# Engineering a minibinder against an Asgard peroxiredoxin

The target is a thioredoxin-dependent peroxiredoxin from the Asgard group.

Target sequence: MLKIGHKAPDFTTTTESGETVKLSSFKGKKIFLYFYPKDNTSGCQAEACSIRDSYNVFEKSDIPVFGVSGGTEKSHNSFKEKNNLPFPLLMDEEFKIAKLYNVYQKKSMYGKEYMGIERTTFLIDEKGIIEGIFGGSEGIEKVKTKEHADQVIKFWDLKL

Starting binder: MTLAEFFAEVREKYRNLLAQIARAARKQKPTSPEDIEAFRRAAGYRIEKFRERKRRELEELLAQ

Predicted structure:
């Protein structure tokens, strides 16, 4: 399990628009990396819109924001467009990044089990070290979807 | 911001950090020696980062 103080695992993927992202290329900056279960669901919309509504704070602080889920390029583009998301959505169709971060887990609904992404945020410092986690077993608290940007702003003590 | 106001803010934010660490301990419930040590390291890392951030802010305030 990834913990606070661990090095964030590096990865390379593409955004919903086909641009290449290598996580380690952002060393020197704080990184807001969050995993969400599925595009165009109410919880994931609330979470993404919370971040959108405070995006100027993260932009002013020079903090890249990345959302990660297993959706297709088409699904990610639809989710981004419908909600006017100003940050990239990273491709993880095979759940390789989610597995690398230990957030692809067995979930249960009314006795039925399935594999999926557990809603989890990793706050990564300028040296590539995980300094904050929200959600999952290692999170300091649960992700509060509608308030998630506020959780991060408070954690990093960012100026509004 | 005055020095008195700065240190009052530092005290309040440090109290909040310790409360958050305590809540994380109650949530995570580390019991094995290895899990307890990993929790201590994670908490120590957060405290170190807080100290570094407040030191830089103090230096900026004194440079005004």
């Amino acid at each position: 399990m990834l913990k606070i103080g661990h090095k964030a695992p590096d990865f390379t993927t593409t955004t919903e628009s086909g641009e290449t992202v290598k996580l380690s290329s952002f060393k020197g900056k704080k990184i807001f990396l969050y995993f969400y279960p599925k595009d165009n669901t109410s919880g994931c919309q609330a979470e993404a819109c919370s971040i959108r509504d405070s995006y100027n704070v993260f932009e002013k602080s020079d903090i890249p924001v990345f959302g990660v889920s297993g959706g297709t390029e088409k699904s990610h583009n639809s989710f981004k467009e419908k909600n006017n998301l100003p940050f990239p959505l990273l491709m993880d169709e095979e759940f390789k990044i989610a597995k690398l971060y230990n957030v692809y887990q067995k979930k249960s609904m009314y006795g039925k089990e399935y594999m999926g992404i557990e809603r989890t945020t990793f706050l990564i410092d300028e040296k590539g070290i995980i300094e904050g986690i929200f959600g999952g077993s290692e999170g300091i608290e649960k992700v509060k979807t509608k308030e998630h940007a506020d959780q991060v702003i408070k954690f990093w003590d960012l100026k509004l | 911001m005055t020095l008195a106001e700065f240190f009052a803010e530092v005290r309040e934010k440090y109290r909040n950090l310790l409360a958050q660490i305590a809540r994380a301990a109650r949530k995570q419930k580390p019991t094995s020696p290895e899990d307890i040590e990993a929790f201590r390291r994670a908490a120590g890392y957060r405290i170190e980062k807080f100290r570094e951030r407040k030191r830089r802010e103090l230096e900026e305030l004194l440079a005004q």

All structures and interface effects described here are computed rather than measured.

## Mutant 1

Q28K with Y45E gives a much poorer predicted binder than the starting design, our initial reference. The binder's Gln28, in helix 1, originally hydrogen-bonds to the backbone of target Glu138, while Tyr45, in helix 2, rests against target Ile4, Gly5, Ile129 and Glu131. The mutant cannot be placed reliably, so its contacts are unknown.

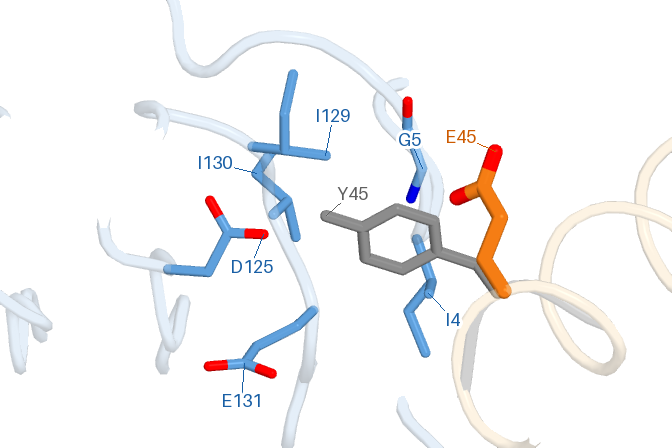
Y45E overlaid on the earlier pose, with the old side chain gray, the new one orange, and target residues, including Ile4 and Glu131, blue. Throughout, dashed lines are the polar contacts of just the one model drawn; some don't hold up in repeat predictions, and the text doesn't count them.

## Mutant 2

With R23S, A24L and A38M, the modelled interaction gets weaker. Serine cannot keep Arg23's salt bridge to target Glu141. The binder's Ala24 and Ala38 touch target Ile140 and Lys3 respectively, so larger side chains might crowd them, but the pose is too uncertain to tell.

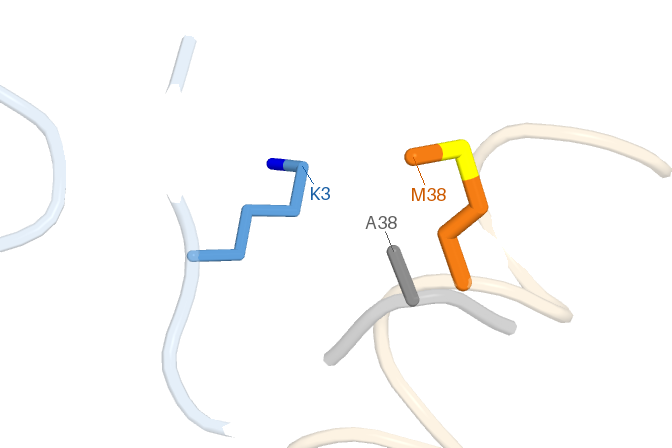
A38M beside target Lys3.

## Mutant 3

The predicted effect of K27A and A42V is strongly positive. Ala27 gives up lysine's hydrogen bonds to the target backbone at Gly136 and Gly139, while the bulkier Val42 keeps contact with target Ile4 and adds Glu131. The binder shifts, bringing its Gln20 against target Phe155 and its Gln28 against target Lys3. This reseating may explain the gain, and the mutant becomes the reference.

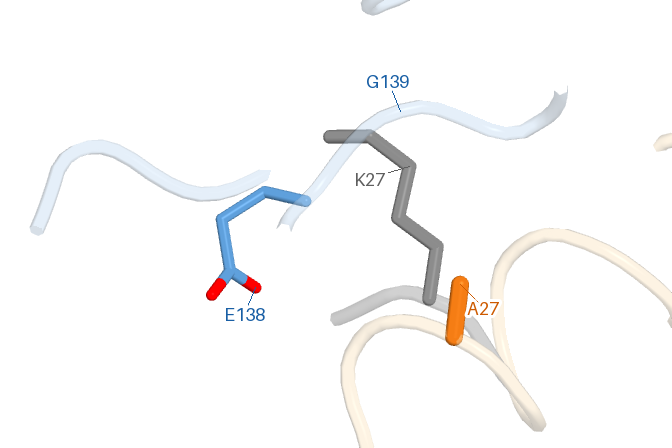
K27A near target Glu138 and Gly139, with the old binder overlaid on the new pose.

## Mutant 4

K13R, A24Q and R46M make the modelled interaction much weaker. In helix 1, Arg13 preserves the salt bridge to target Asp157, and Gln24 adds a hydrogen bond to the backbone of target Glu131. In helix 2, however, Arg46 had pressed against target Glu131 and Phe155, bonding to the latter's backbone. Methionine only grazes them and cannot donate that bond, a plausible cause of the decline.

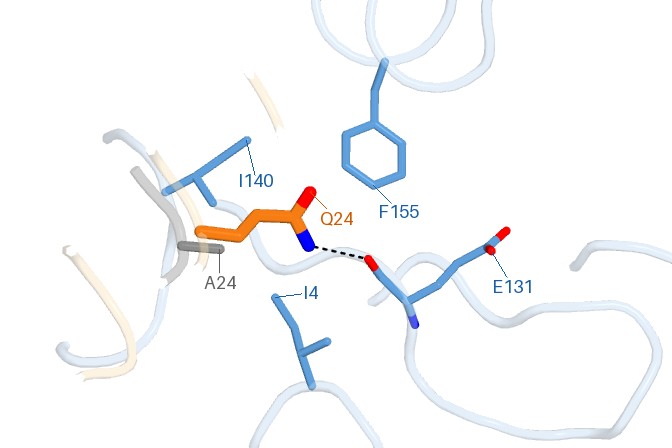
A24Q among target Ile4, Glu131, Ile140 and Phe155.

## Mutant 5

Combining N16H and R53K yields a poorer predicted binder. His16 fits more closely against target Lys154 than asparagine does. Lys53 retains arginine's salt bridge to target Asp157 and also bonds to its backbone. These apparently favorable contacts leave the decline unexplained.

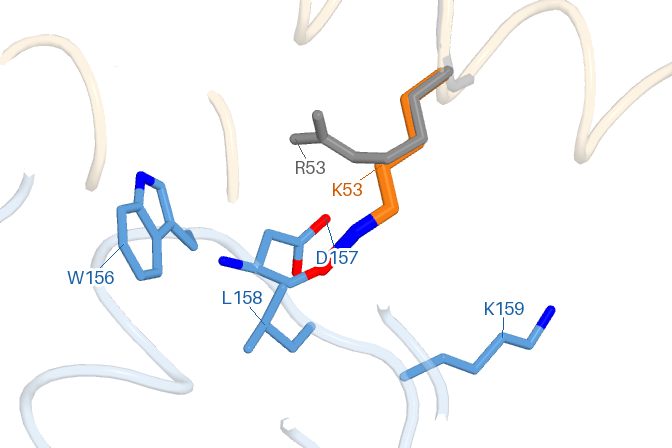
R53K near target Trp156 and Asp157.

## Mutant 6

For Q28N, F39L and R46K, the predicted effect is strongly negative. The shorter Asn28 keeps glutamine's hydrogen bonds but stops packing against target Ile4, and Leu39 scarcely reaches Ile4 where phenylalanine had covered it. Lys46 forms a salt bridge with target Glu131 but abandons Phe155. The new charge pair apparently cannot compensate for these losses.

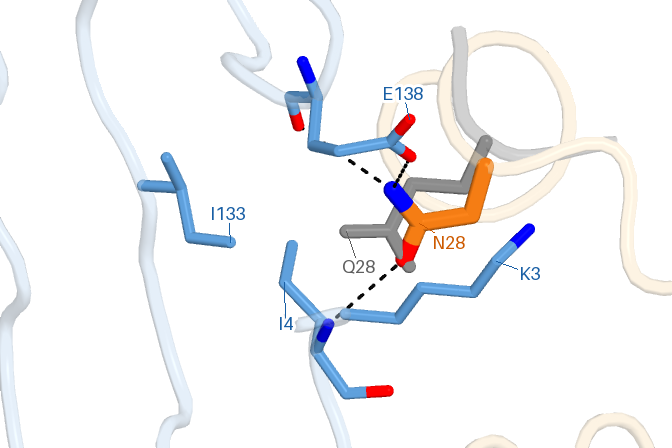
Q28N beside target Lys3, Ile4 and Glu138.

## Mutant 7

The modelled interaction weakens sharply with R23N and Q28R. Asn23 loses only a glancing contact with target Ile140. Arg28 still touches target Lys3 but forfeits all of glutamine's hydrogen bonds, including those to the backbone of target Ile4 and Glu138, probably the costlier change.

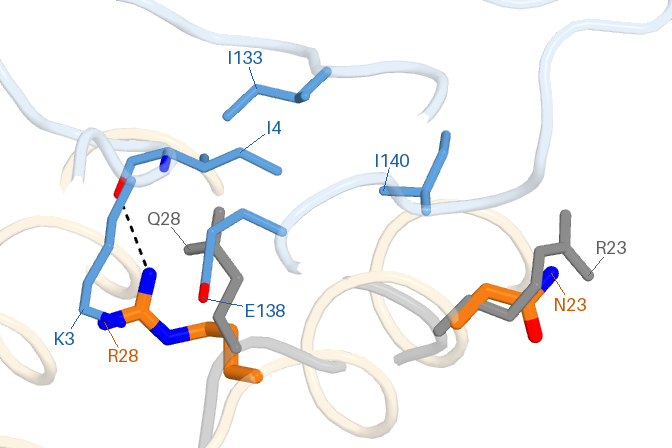
Q28R and R23N near target Lys3, Ile4, Glu138 and Ile140.

## Mutant 8

F39L, R46E and E57L, all in helix 2, produce a far poorer predicted binder with no dependable pose. The original residues contact target Ile4, Phe155 and Lys159, respectively. Glu46 would also place a negative charge near target Glu131, where repulsion is possible.

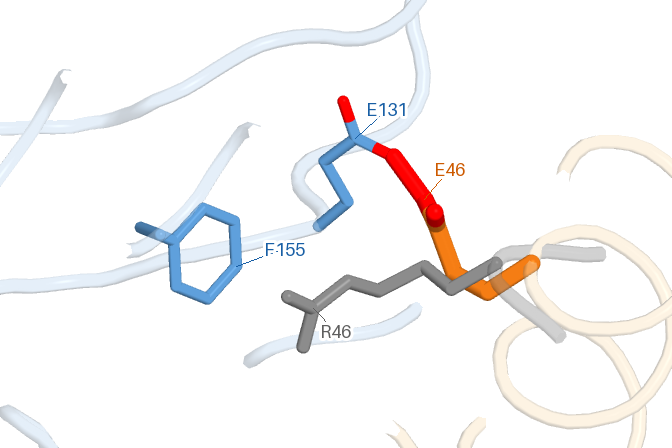
R46E beside target Glu131 and Phe155.

## Mutant 9

Y45R and K49R leave the modelled interaction essentially unchanged. Arg45 trades tyrosine's packing and its hydrogen bond to target Glu126 for a salt bridge with target Asp125. Arg49 reaches target Glu131, whereas lysine had no stable partner. Nearby target Lys127 and Lys30 may offset these attractions, and the reference stays.

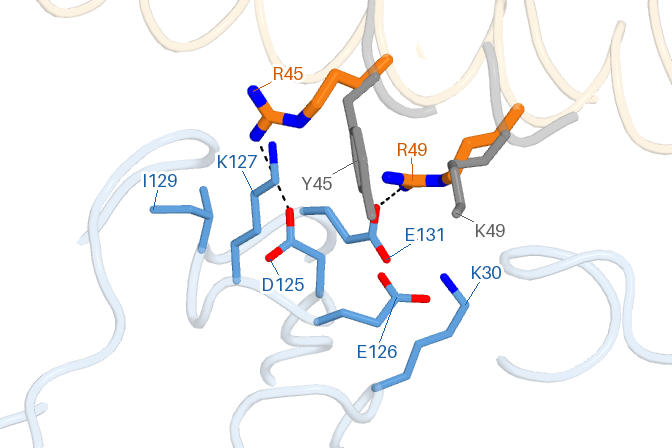
Y45R and K49R among target Lys30, Asp125, Lys127 and Glu131.

## Mutant 10

The predicted effect of R26E, V42A and Y45E is about neutral, so none is retained. Binder position 26 stays clear of the target. Ala42 loses most of valine's packing against target Ile4 and Glu131, while Glu45 pairs with target Lys127 and the binder's Lys49 with target Glu126. These changes may cancel.

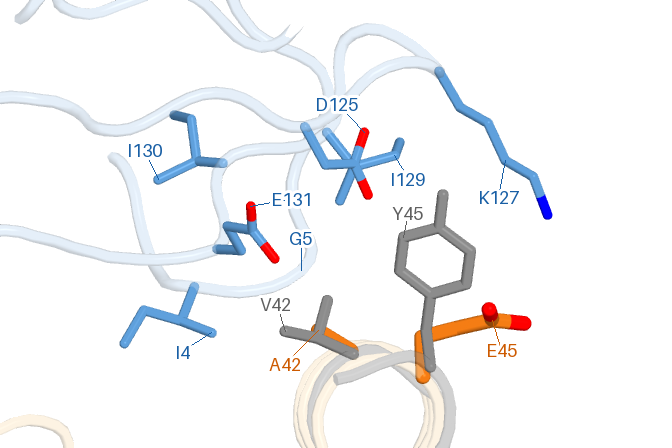
V42A and Y45E near target Ile4, Lys127 and Glu131.

## Mutant 11

Q20R, Q28E and R53Q have a large negative predicted effect, and the pose becomes unreliable. In the reference, Gln20 lies against target Phe155, and Arg53 pairs with target Asp157, which requires a charge that glutamine lacks. Glu28 would lose its amide hydrogen-bond donor and bring an acid near target Glu138.

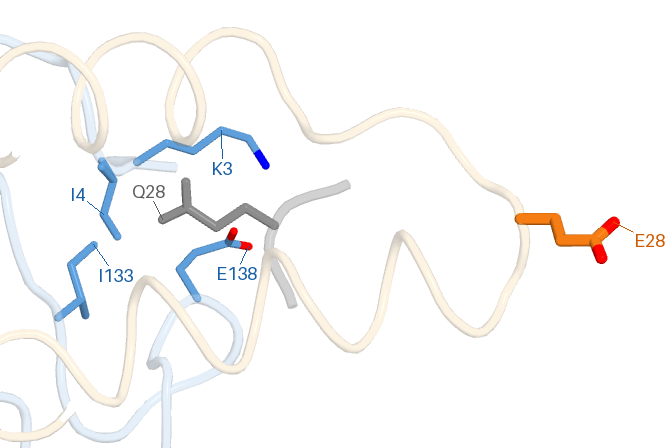
Q28E overlaid on the earlier pose, near target Lys3, Ile4 and Glu138.

## Mutant 12

With A27N, Y45E and K49R, the modelled interaction gets stronger. Where alanine merely brushed the target's loop, Asn27 packs against its Glu138 and hydrogen-bonds to its backbone at Gly139 and Ile140. Arg49 pairs with target Glu126, though Glu45 sits near the like-charged target Asp125. Because Y45E and K49R each appeared in neutral mutants, Asn27 is the likeliest contributor, although it is not tested alone. All three enter the reference.

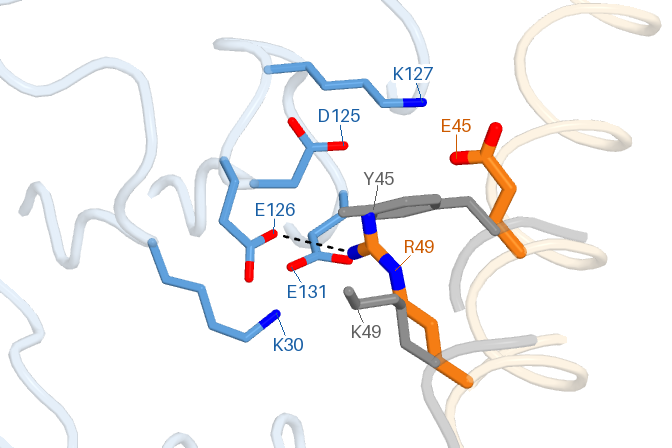
Y45E and K49R near target Lys30, Asp125 and Glu126.

## Mutant 13

The mutant carrying N27T, R49L and F50Y is a much poorer predicted binder. Thr27 still touches target Glu138 but loses asparagine's backbone hydrogen bonds, and the uncharged Leu49 gives up the salt bridge to target Glu126. Either loss could matter. Tyr50, like phenylalanine, only skims target Asp157.

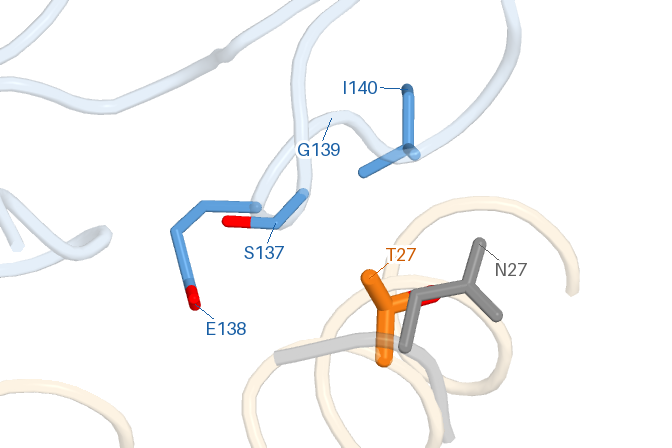
N27T beside the target stretch from Ser137 to Ile140.

## Mutant 14

N27R and V42H greatly weaken the modelled interaction. Both enlarge binder side chains that already fit closely, Asn27 against target Glu138 and Val42 against target Ile4 and Glu131. Crowding is a reasonable guess, but no trustworthy pose is available to confirm it.

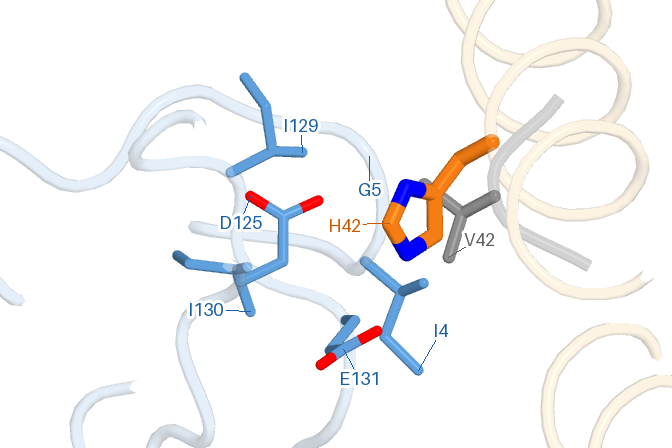
V42H near target Ile4, Gly5 and Glu131.

## Mutant 15

Together, R46K, F50L and E60D have a strongly negative predicted effect. The smaller Leu50 and Asp60 lose only faint contacts with target Asp157 and Lys159. Lys46 again leaves target Phe155 for Glu131, suggesting that positive charge alone cannot replace arginine's reach and flat hydrogen-bonding group.

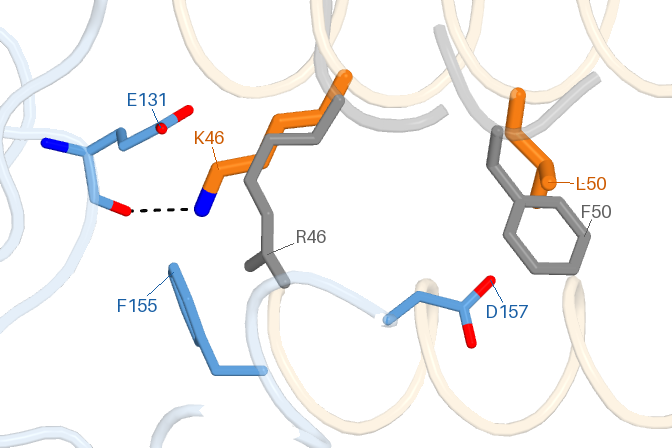
R46K and F50L near target Glu131, Phe155 and Asp157.

## Mutant 16

A19G, P30L and E45L give a better predicted binder, which becomes the reference. Binder position 19 makes no stable target contact before or after. Leu30, in the loop between the helices, packs against target Lys3, which proline did not. Leu45 has no steady partner but removes the acid beside target Asp125. Added packing and relieved repulsion may both contribute.

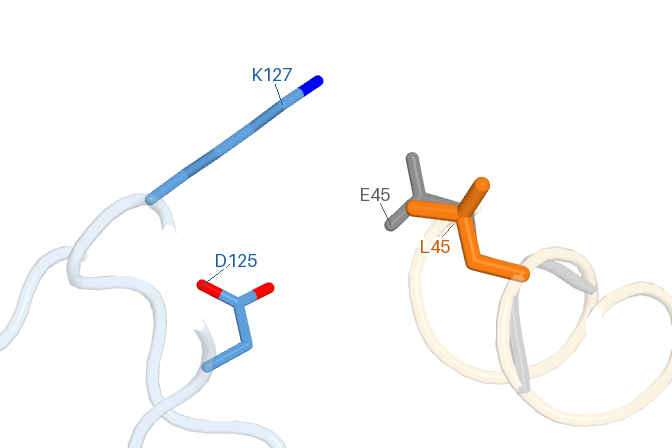
E45L near target Asp125 and Lys127.

## Mutant 17

After R23W, N27H and Q28A, the modelled interaction is far weaker. Trp23 turns a slight contact with target Ile140 into packing and a hydrogen bond to its backbone. However, His27 disengages from target Glu138 and Gly139, and Ala28 loses glutamine's hold on target Lys3, Ile4 and Glu138. Losing both amides probably outweighs the tryptophan's contribution.

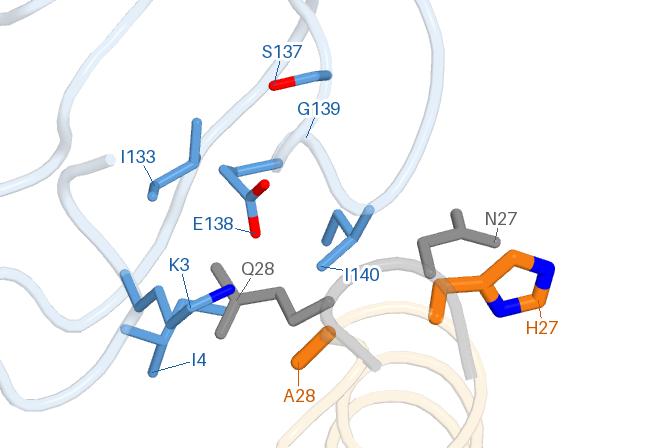
Q28A and N27H near target Lys3, Ile4, Glu138 and Gly139.

## The resulting design

Mutant 16 is the best overall, a far better predicted binder than the starting design, with a confidently modelled interface. Its net replacements are A19G, K27N, P30L, A42V, Y45L and K49R.

Final binder: MTLAEFFAEVREKYRNLLGQIARAARNQKLTSPEDIEAFRRVAGLRIERFRERKRRELEELLAQ

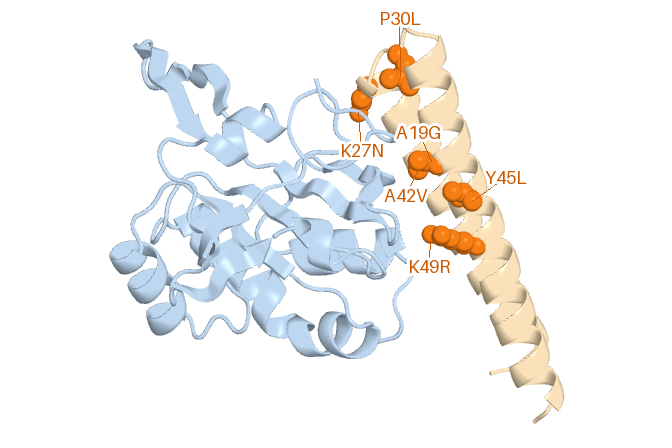
The final complex, with the target pale blue, the binder pale orange, and side chains that differ from the start as orange spheres.

## What this target wants from a binder

The predictions favor neutral amides at the end of binder helix 1: Asn27 to bond with the target backbone at Gly139, and Gln28 to engage target Lys3, Ile4 and Glu138. Nonpolar binder residues surround the same region, with Leu30 on target Lys3, and Phe39 and a compact Val42 on target Ile4.

At target Phe155, the models favor the binder's Arg46, supported by Gln20. Basic side chains at binder positions 13, 53 and 54 complement target Asp157, and Arg49 complements target Glu126. Binder position 45 appears tolerant and needs no direct contact.

The predictions argue against replacing Gln28 or Arg46, since every mutant that does so fares much worse, even with asparagine or lysine. They also disfavor large residues at binder position 27 and histidine at 42, and suggest that new contacts seldom repay the loss of hydrogen bonds to the target backbone in the final pose. Because replacements always come in groups, each of these preferences remains an inference.